# Reshaping a minibinder, substitution by substitution

Our target was the acetyl-CoA decarbonylase/synthase complex subunit epsilon from Methanocaldococcus jannaschii.

Target sequence: MDERFIAYIPTAGSNVAHAEITSPTLVKMMIRRAKKPILILGENLEENEKELISKLIEKFNLKTIKTPEEMNLMAIMKYLASSDYDLALFTGITYYYLAQAATHLKQFSNVVTISIDKYYQPNTLYSFPNLSKEEYLDYLRKLLEG

Starting binder sequence: SRLFSPRALALMQRIIDLARGKGEDPELQRLADQLEEILESRRLTRKSRARANAIAADIIEEYGDSIEDLVFEFMDAVDGQ

In silico complex, binder last:
Amino acid sequence: MDERFIAYIPTAGSNVAHAEITSPTLVKMMIRRAKKPILILGENLEENEKELISKLIEKFNLKTIKTPEEMNLMAIMKYLASSDYDLALFTGITYYYLAQAATHLKQFSNVVTISIDKYYQPNTLYSFPNLSKEEYLDYLRKLLEG
Amino acid sequence: SRLFSPRALALMQRIIDLARGKGEDPELQRLADQLEEILESRRLTRKSRARANAIAADIIEEYGDSIEDLVFEFMDAVDGQ
């Protein structure tokens, strides 16, 4: 049984687009293919999650912007839309803030957007499915494999 | 372009053919069916590209890493459009 499932059903009159459910395999492939990938890192992560994200940043030599500490999220979206970054990863960001911000970036750019959080984000192009805390750690460990 | 290029379609067909060659795996056959729907539509949109990429990555997981380079080729072909 495929444990990845669509956890979000669009409501009438709202955003009708859904992020494609993705996996660590595709995320690693997209990072390796990207000419200029970037990680947008929020504050809503537990310490063990932060440790794995730090290893991911090191493994892939990812440029990172911390939000809101370094730049607020909408400012980041405007920056990315006029930049030459071609892939933006998101994690640790409050669901409502990311939904609005990702919609803006999708509307005004061709940046490929991927949510690598434990909560499904329908407004990025790709997203992990809803994951328990333990499943999320397993996904992050799988990103570090290979 | 509003259509997948002939090269992208050919690569997609090769991925489908390899998946179908392992006919004993029902999940792999389901994934091949889904990718074939995209191939038959031929329409390149942000959505169909994302869906094709997700399906192709799932095929790697079921089929094995030996087709990973073929999937990269497909993604590069679409990116070049």

All the structures and binding effects here were computed, and it would take experiments to confirm them.

## R30K, R46K, E61H and E68M

We began with R30K, R46K, E61H and E68M. The binder's R46 hydrogen-bonded to the backbone of target K106 and S109, while its E61 paired with target R4 and hydrogen-bonded to S23 and T25. Binder E68 only grazed the target, and R30 had no lasting contact.

Relative to the starting design, our first incumbent, predicted binding deteriorated sharply. The mutant could not be placed reliably on the target, so no contacts pointed to a culprit.

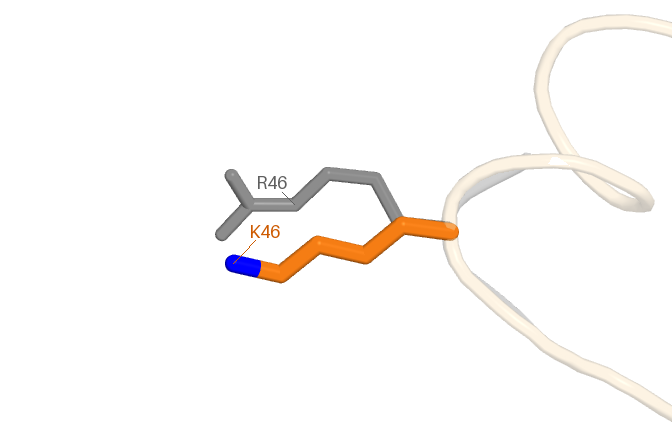
R46K, with the old binder laid onto the new pose, the old side chain gray, the new one orange, and target residues blue when near enough to draw (none here). Only one of the repeated predictions is pictured each time, with dashes for its possible hydrogen bonds; the text goes by what most predictions agree on, which may be fewer bonds.

## K47Y, N53Y, D58Y and M75Y

Next came four tyrosines: K47Y, N53Y and D58Y in helix 3, and M75Y in helix 4. Binder K47 had brushed target H18, N53 had hydrogen-bonded to target Y126, D58 had paired with target R4, and M75 had rested on target M29 and R33.

These substitutions probably weakened predicted binding, and the incumbent stayed. Y58 spread across target M1, F5, I9, T22 and S23, but the salt bridge was gone, and Y53 hardly reached the target. Perhaps the added packing could not repay the lost polar contacts.

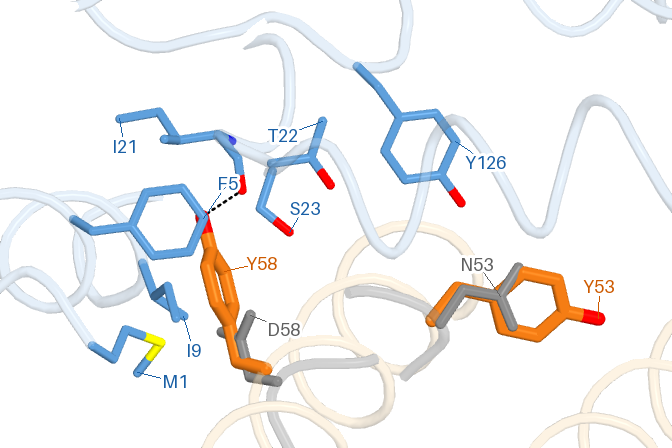
D58Y and N53Y, with target M1, F5, I9, I21, T22, S23 and Y126.

## A54K, I60L and D76W

This mutant combined A54K, I60L and D76W. In the binder, A54 had sat against target E20, I60 against target M29, and D76 had formed a salt bridge with target R33.

With these introduced, the computed verdict for binding was severe impairment. No trustworthy arrangement of the complex emerged. Crowding at position 54 or the loss of an acid beside target R33 might have contributed.

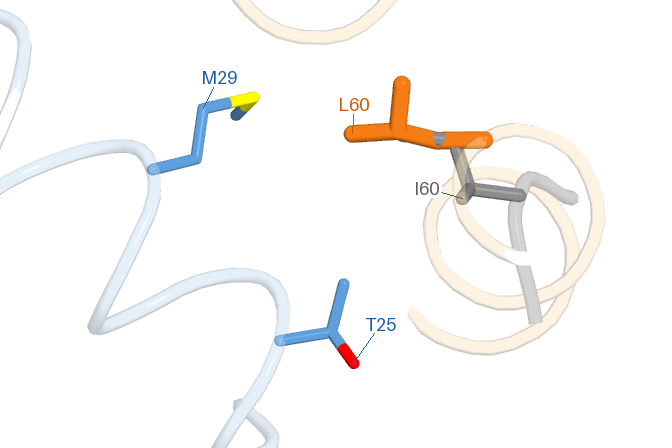
I60L, with target T25 and M29.

## A50E, N53D and F72V

Then we had A50E, N53D and F72V. Binder A50 had nestled among target E20, L125 and Y126, N53 had touched target L26 and Y126, and F72 had covered target M29 and R33.

The prediction called binding greatly weakened relative to the incumbent. The binder's placement was uncertain, so repulsion between the new E50 and target E20 remained only a plausible guess.

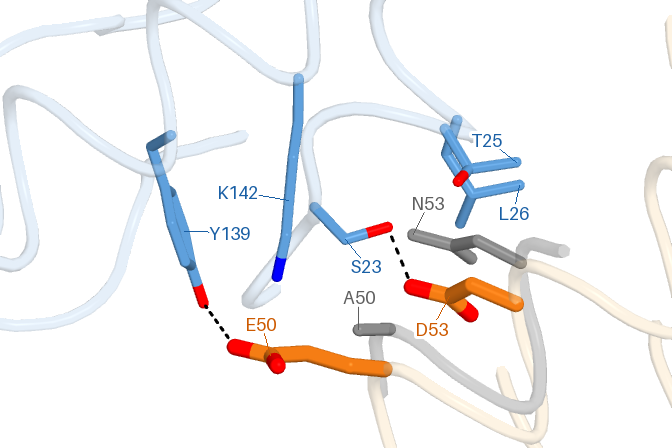
A50E and N53D, with the old binder laid onto the new pose and target S23, T25, L26, Y139 and K142.

## R49M, A50Y, A57L and M75E

Another set brought R49M, A50Y, A57L and M75E. Binder R49 had skimmed target Y126, A50 had met target E20, L125 and Y126, A57 had lain on target L26, and M75 on target M29 and R33.

The combination was predicted to be highly unfavorable for binding, and it gave no dependable pose. Enlarging two alanines on the contact face may have held helix 3 away from the target.

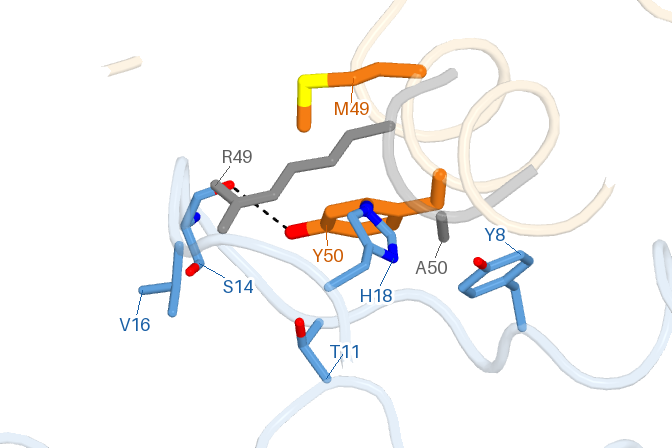
A50Y and R49M, with the old binder laid onto the new pose and target Y8, T11, S14, V16 and H18.

## R51Y

Here we had a single substitution, R51Y, at a helix 3 arginine that leaned on target E20.

Following R51Y, the binder was expected to bind far more weakly. Its position on the target became unclear. A positive charge near that glutamate may have mattered, although the starting model showed no salt bridge between them.

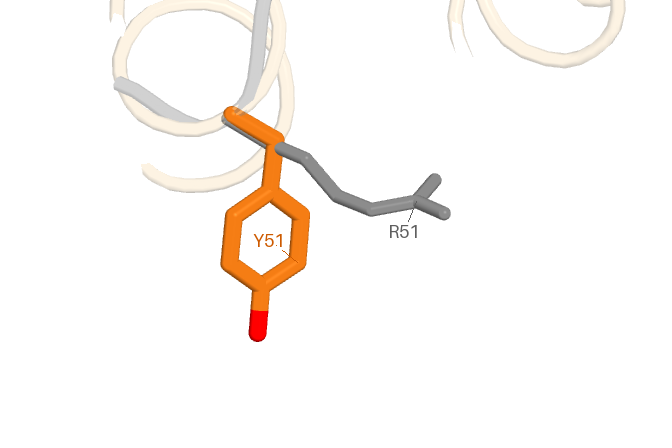
R51Y, with the old binder laid onto the new pose.

## E61H

E61H then appeared alone. Recall that this helix 3 glutamate formed a salt bridge with target R4 and hydrogen bonds with target S23 and T25.

Relative to the incumbent, modelled binding deteriorated. H61 merely brushed target T25, and new packing of binder A57 on T25 did not compensate. Histidine apparently could not replace a carboxylate, which offers a negative charge and can accept several hydrogen bonds at once.

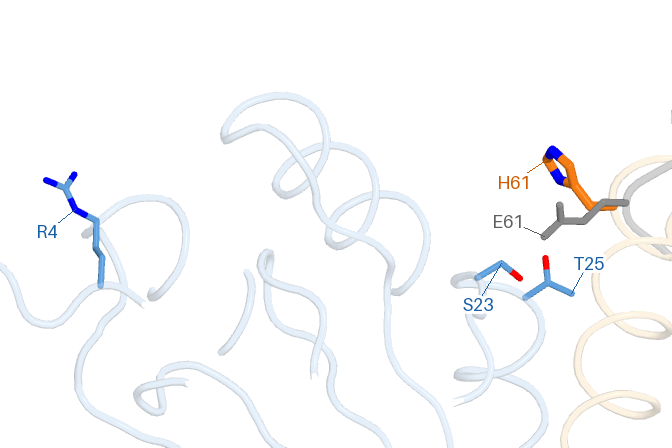
E61H, with target R4, S23 and T25.

## R46W, K47L and A50R

R46W, K47L and A50R all fell early in helix 3. Binder R46 had held the target backbone at K106 and S109, K47 had grazed target H18, and A50 had fitted against target E20, L125 and Y126.

Together they greatly weakened predicted binding to the target, leaving no reliable contacts to inspect. Arginine may have been too large for position 50, or tryptophan poorly shaped for those backbone hydrogen bonds.

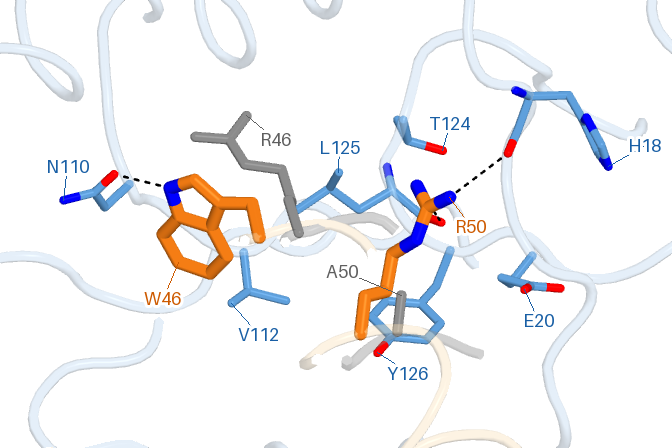
A50R and R46W, with target H18, E20, N110, V112, T124, L125 and Y126.

## A54V

Still working from the starting design, we came to A54V. This helix 3 alanine had touched only target E20.

With valine introduced, the computed verdict for binding was improvement, and the mutant became the incumbent. V54 lay against target I21, T22, L26 and Y126. Its branched, nonpolar side chain probably filled space that alanine's methyl group had left open.

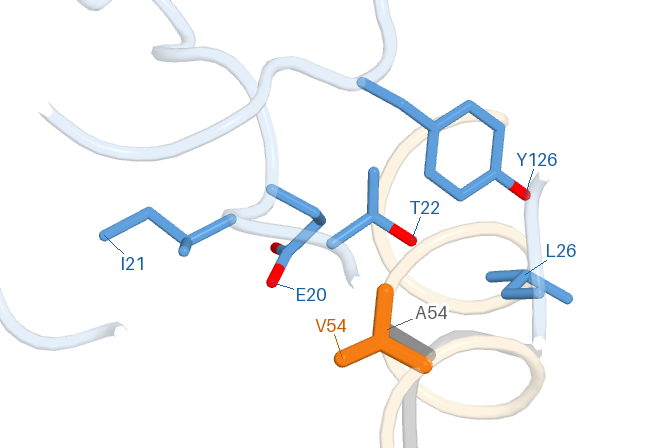
A54V, with target E20, I21, T22, L26 and Y126.

## G23K, A50P and V54A

The next mutant carried G23K, A50P and V54A. G23 sat in a binder loop with no persistent target contact, A50 met target E20, L125 and Y126, and V54 had the packing just described.

Binding was called weaker than the incumbent's in the prediction, so V54 stayed. A54 again reached only target E20, P50 kept target L125 and Y126, and binder R46 moved from target K106 and S109 to T11. Losing valine likely hurt, and proline may also have disturbed the helix.

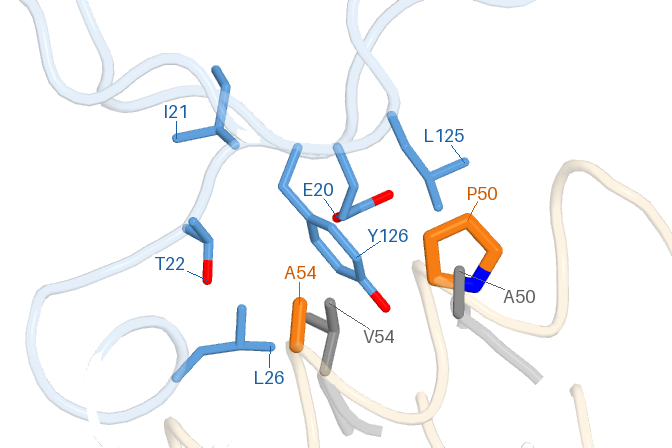
V54A and A50P, with target E20, I21, T22, L26, L125 and Y126.

## V54Q, F72E and M75L

Then came V54Q, F72E and M75L. Binder V54 had contacted target I21, T22, L26 and Y126. In helix 4, F72 had lain on target M29 and R33, and M75 on target L26 and R33.

This set was favorable for predicted binding, and all three substitutions entered the incumbent. Q54 packed against target E20, I21, T22 and L26 and hydrogen-bonded to T22 and S23. E72 touched target M29, while L75 met target M29 and R33. The new hydrogen bonds, or an acid near the target's arginines, might have helped, but this mutant could not separate the effects.

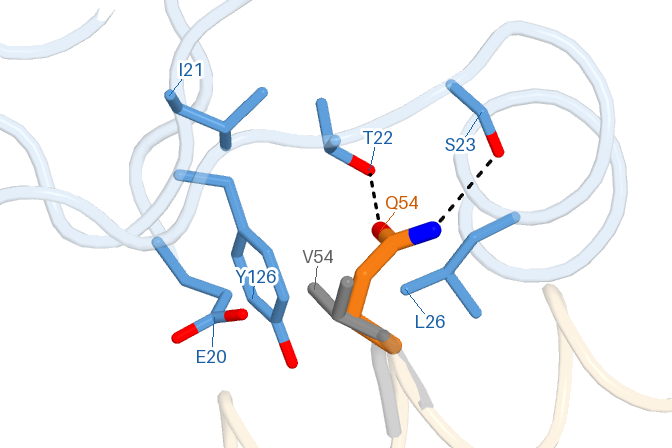
V54Q, with target E20, I21, T22, S23, L26 and Y126.

## Q54A

Q54A changed only that glutamine, which had lain along the target loop and hydrogen-bonded to its T22 and S23.

Following Q54A, the binder was predicted to bind more weakly, and glutamine was retained. A54 made only glancing contacts with target E20, I21, L26 and Y126. Despite some new packing elsewhere, alanine again seemed too short for this site.

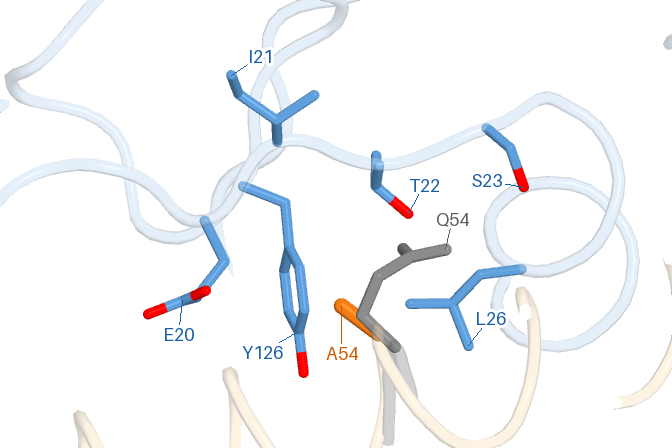
Q54A, with target E20, I21, T22, S23, L26 and Y126.

## E72D

E72D shortened a helix 4 acid that had rested against target M29.

Relative to the incumbent, predicted binding persisted about unchanged, so E72 stayed. D72 packed against target R33 and formed a salt bridge with it, while binder R46 lost its hydrogen bond to target S109 and gained contact with L125. These shifts may have cancelled, or another salt bridge to R33 may have added little.

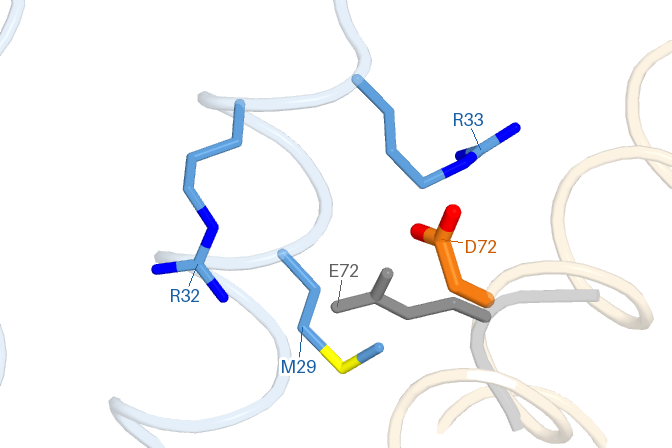
E72D, with target M29, R32 and R33.

## Q54V

Q54V put valine back in place of the glutamine, with its packing on target E20, I21, T22 and L26 and its hydrogen bonds to T22 and S23.

This substitution left modelled binding essentially as it was, and the incumbent kept Q54. V54 touched target T22, L26 and Y126, while binder K47 and E72 gained salt bridges to target E20 and R33, respectively. Valine and glutamine seemed comparable ways to fill the site, which suggested that the earlier gain owed something to F72E, M75L or both.

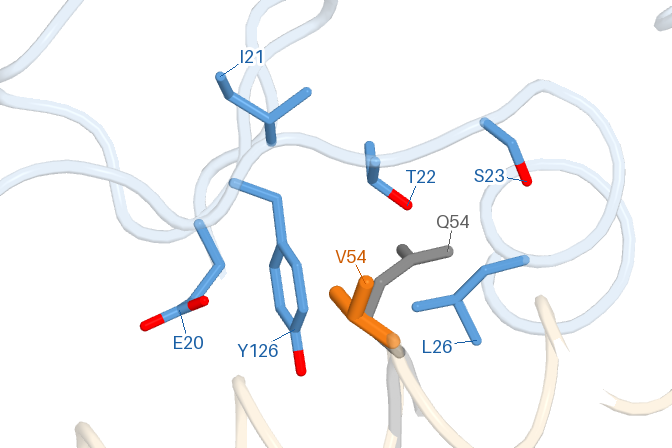
Q54V, with target E20, I21, T22, S23, L26 and Y126.

## R46K

R46K now came by itself. The binder's arginine had leaned on target K106 and hydrogen-bonded to the backbone of K106 and S109.

With lysine introduced, the computed verdict for binding was no real change, and R46 remained. K46 kept those hydrogen bonds, while salt bridges rearranged along helix 4. Either long, positive side chain could apparently serve the target's backbone carbonyls.

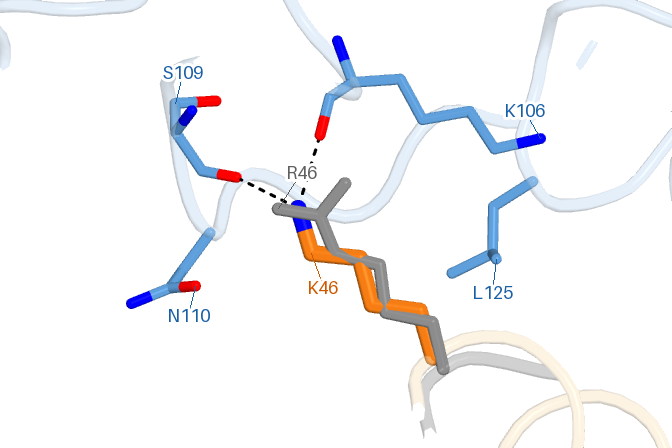
R46K, with target K106, S109, N110 and L125.

## R51Y in the Q54, E72 and L75 background

R51Y returned, this time in the current incumbent, where the arginine still rested on target E20.

The prediction called binding weakened relative to that incumbent, and R51 was kept. Y51 touched target P10 and E20, and binder K47 gained contacts, but R46 lost its hydrogen bond to target S109. The contacts did not clearly explain the result, although removing a positive charge near target E20 fitted both tests of this substitution.

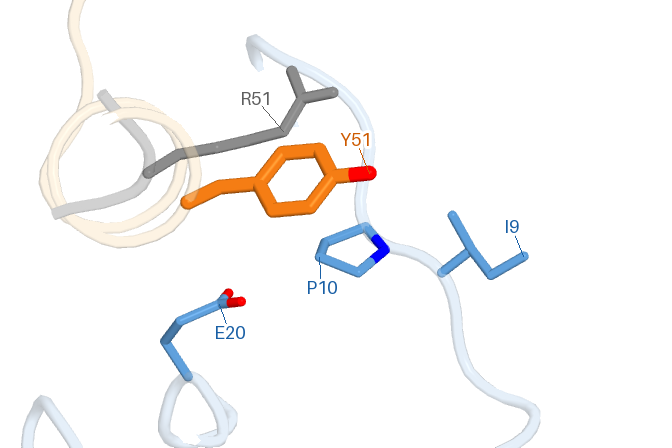
R51Y, with target I9, P10 and E20.

## P26A, E72D, L75M and G80A

This mutant combined P26A, E72D, L75M and G80A. Binder P26 in helix 2 and G80 in helix 4 had no sustained target contact. E72 had touched target M29, and L75 had touched target M29 and R33.

The set was predicted to be favorable for binding, and it became the incumbent. D72 made a salt bridge and a backbone hydrogen bond with target R33, and M75 packed on target L26 and R33. Neither alanine engaged the target, though both might have steadied their helices. Since E72D alone had been neutral, the gain probably needed at least one of its companions.

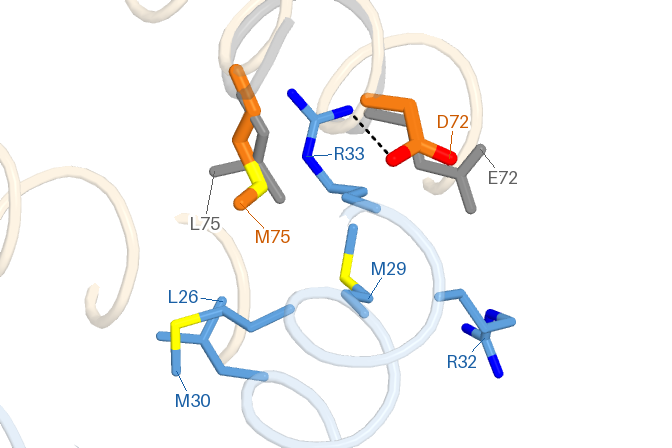
L75M and E72D, with target L26, M29, M30, R32 and R33.

## The design with P26A, A54Q, F72D and G80A

That mutant was the best overall, with a confidently modelled interface and far better predicted binding than the start. Position 75 had returned to methionine, leaving P26A, A54Q, F72D and G80A as the net substitutions.

Final binder sequence: SRLFSPRALALMQRIIDLARGKGEDAELQRLADQLEEILESRRLTRKSRARANQIAADIIEEYGDSIEDLVDEFMDAVDAQ

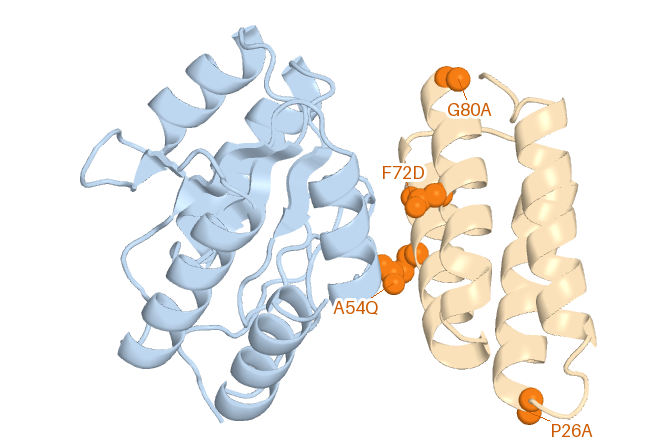
The whole final complex, with the target pale blue, the binder pale orange and the side chains that differ from the start as orange spheres.

So what did this target want? The predictions favored an interface carried by binder helices 3 and 4. The clearest lesson was at position 54, where valine or glutamine served better than alanine against target T22 and L26. They also favored glutamate over histidine at 61, facing target S23 and T25, and arginine over tyrosine at 51, beside target E20. At 46, either arginine or lysine suited the target backbone at K106 and S109.

The favored design also kept small alanines at 50 and 57, an asparagine at 53 hydrogen-bonded to target Y126, and nonpolar side chains at 60, 71 and 75 over target L26 and M29. Its acids at 68, 72, 76 and 79 faced target R32 and R33. The evidence for these features was less direct, since most were never changed alone.

Beyond A54, H61 and Y51, the predictions disfavored every mutant that replaced binder A50 or N53, although each of those carried other substitutions too. Nor did they reliably reward extra contacts: a tyrosine could touch more of the target and still leave the binder with weaker predicted binding.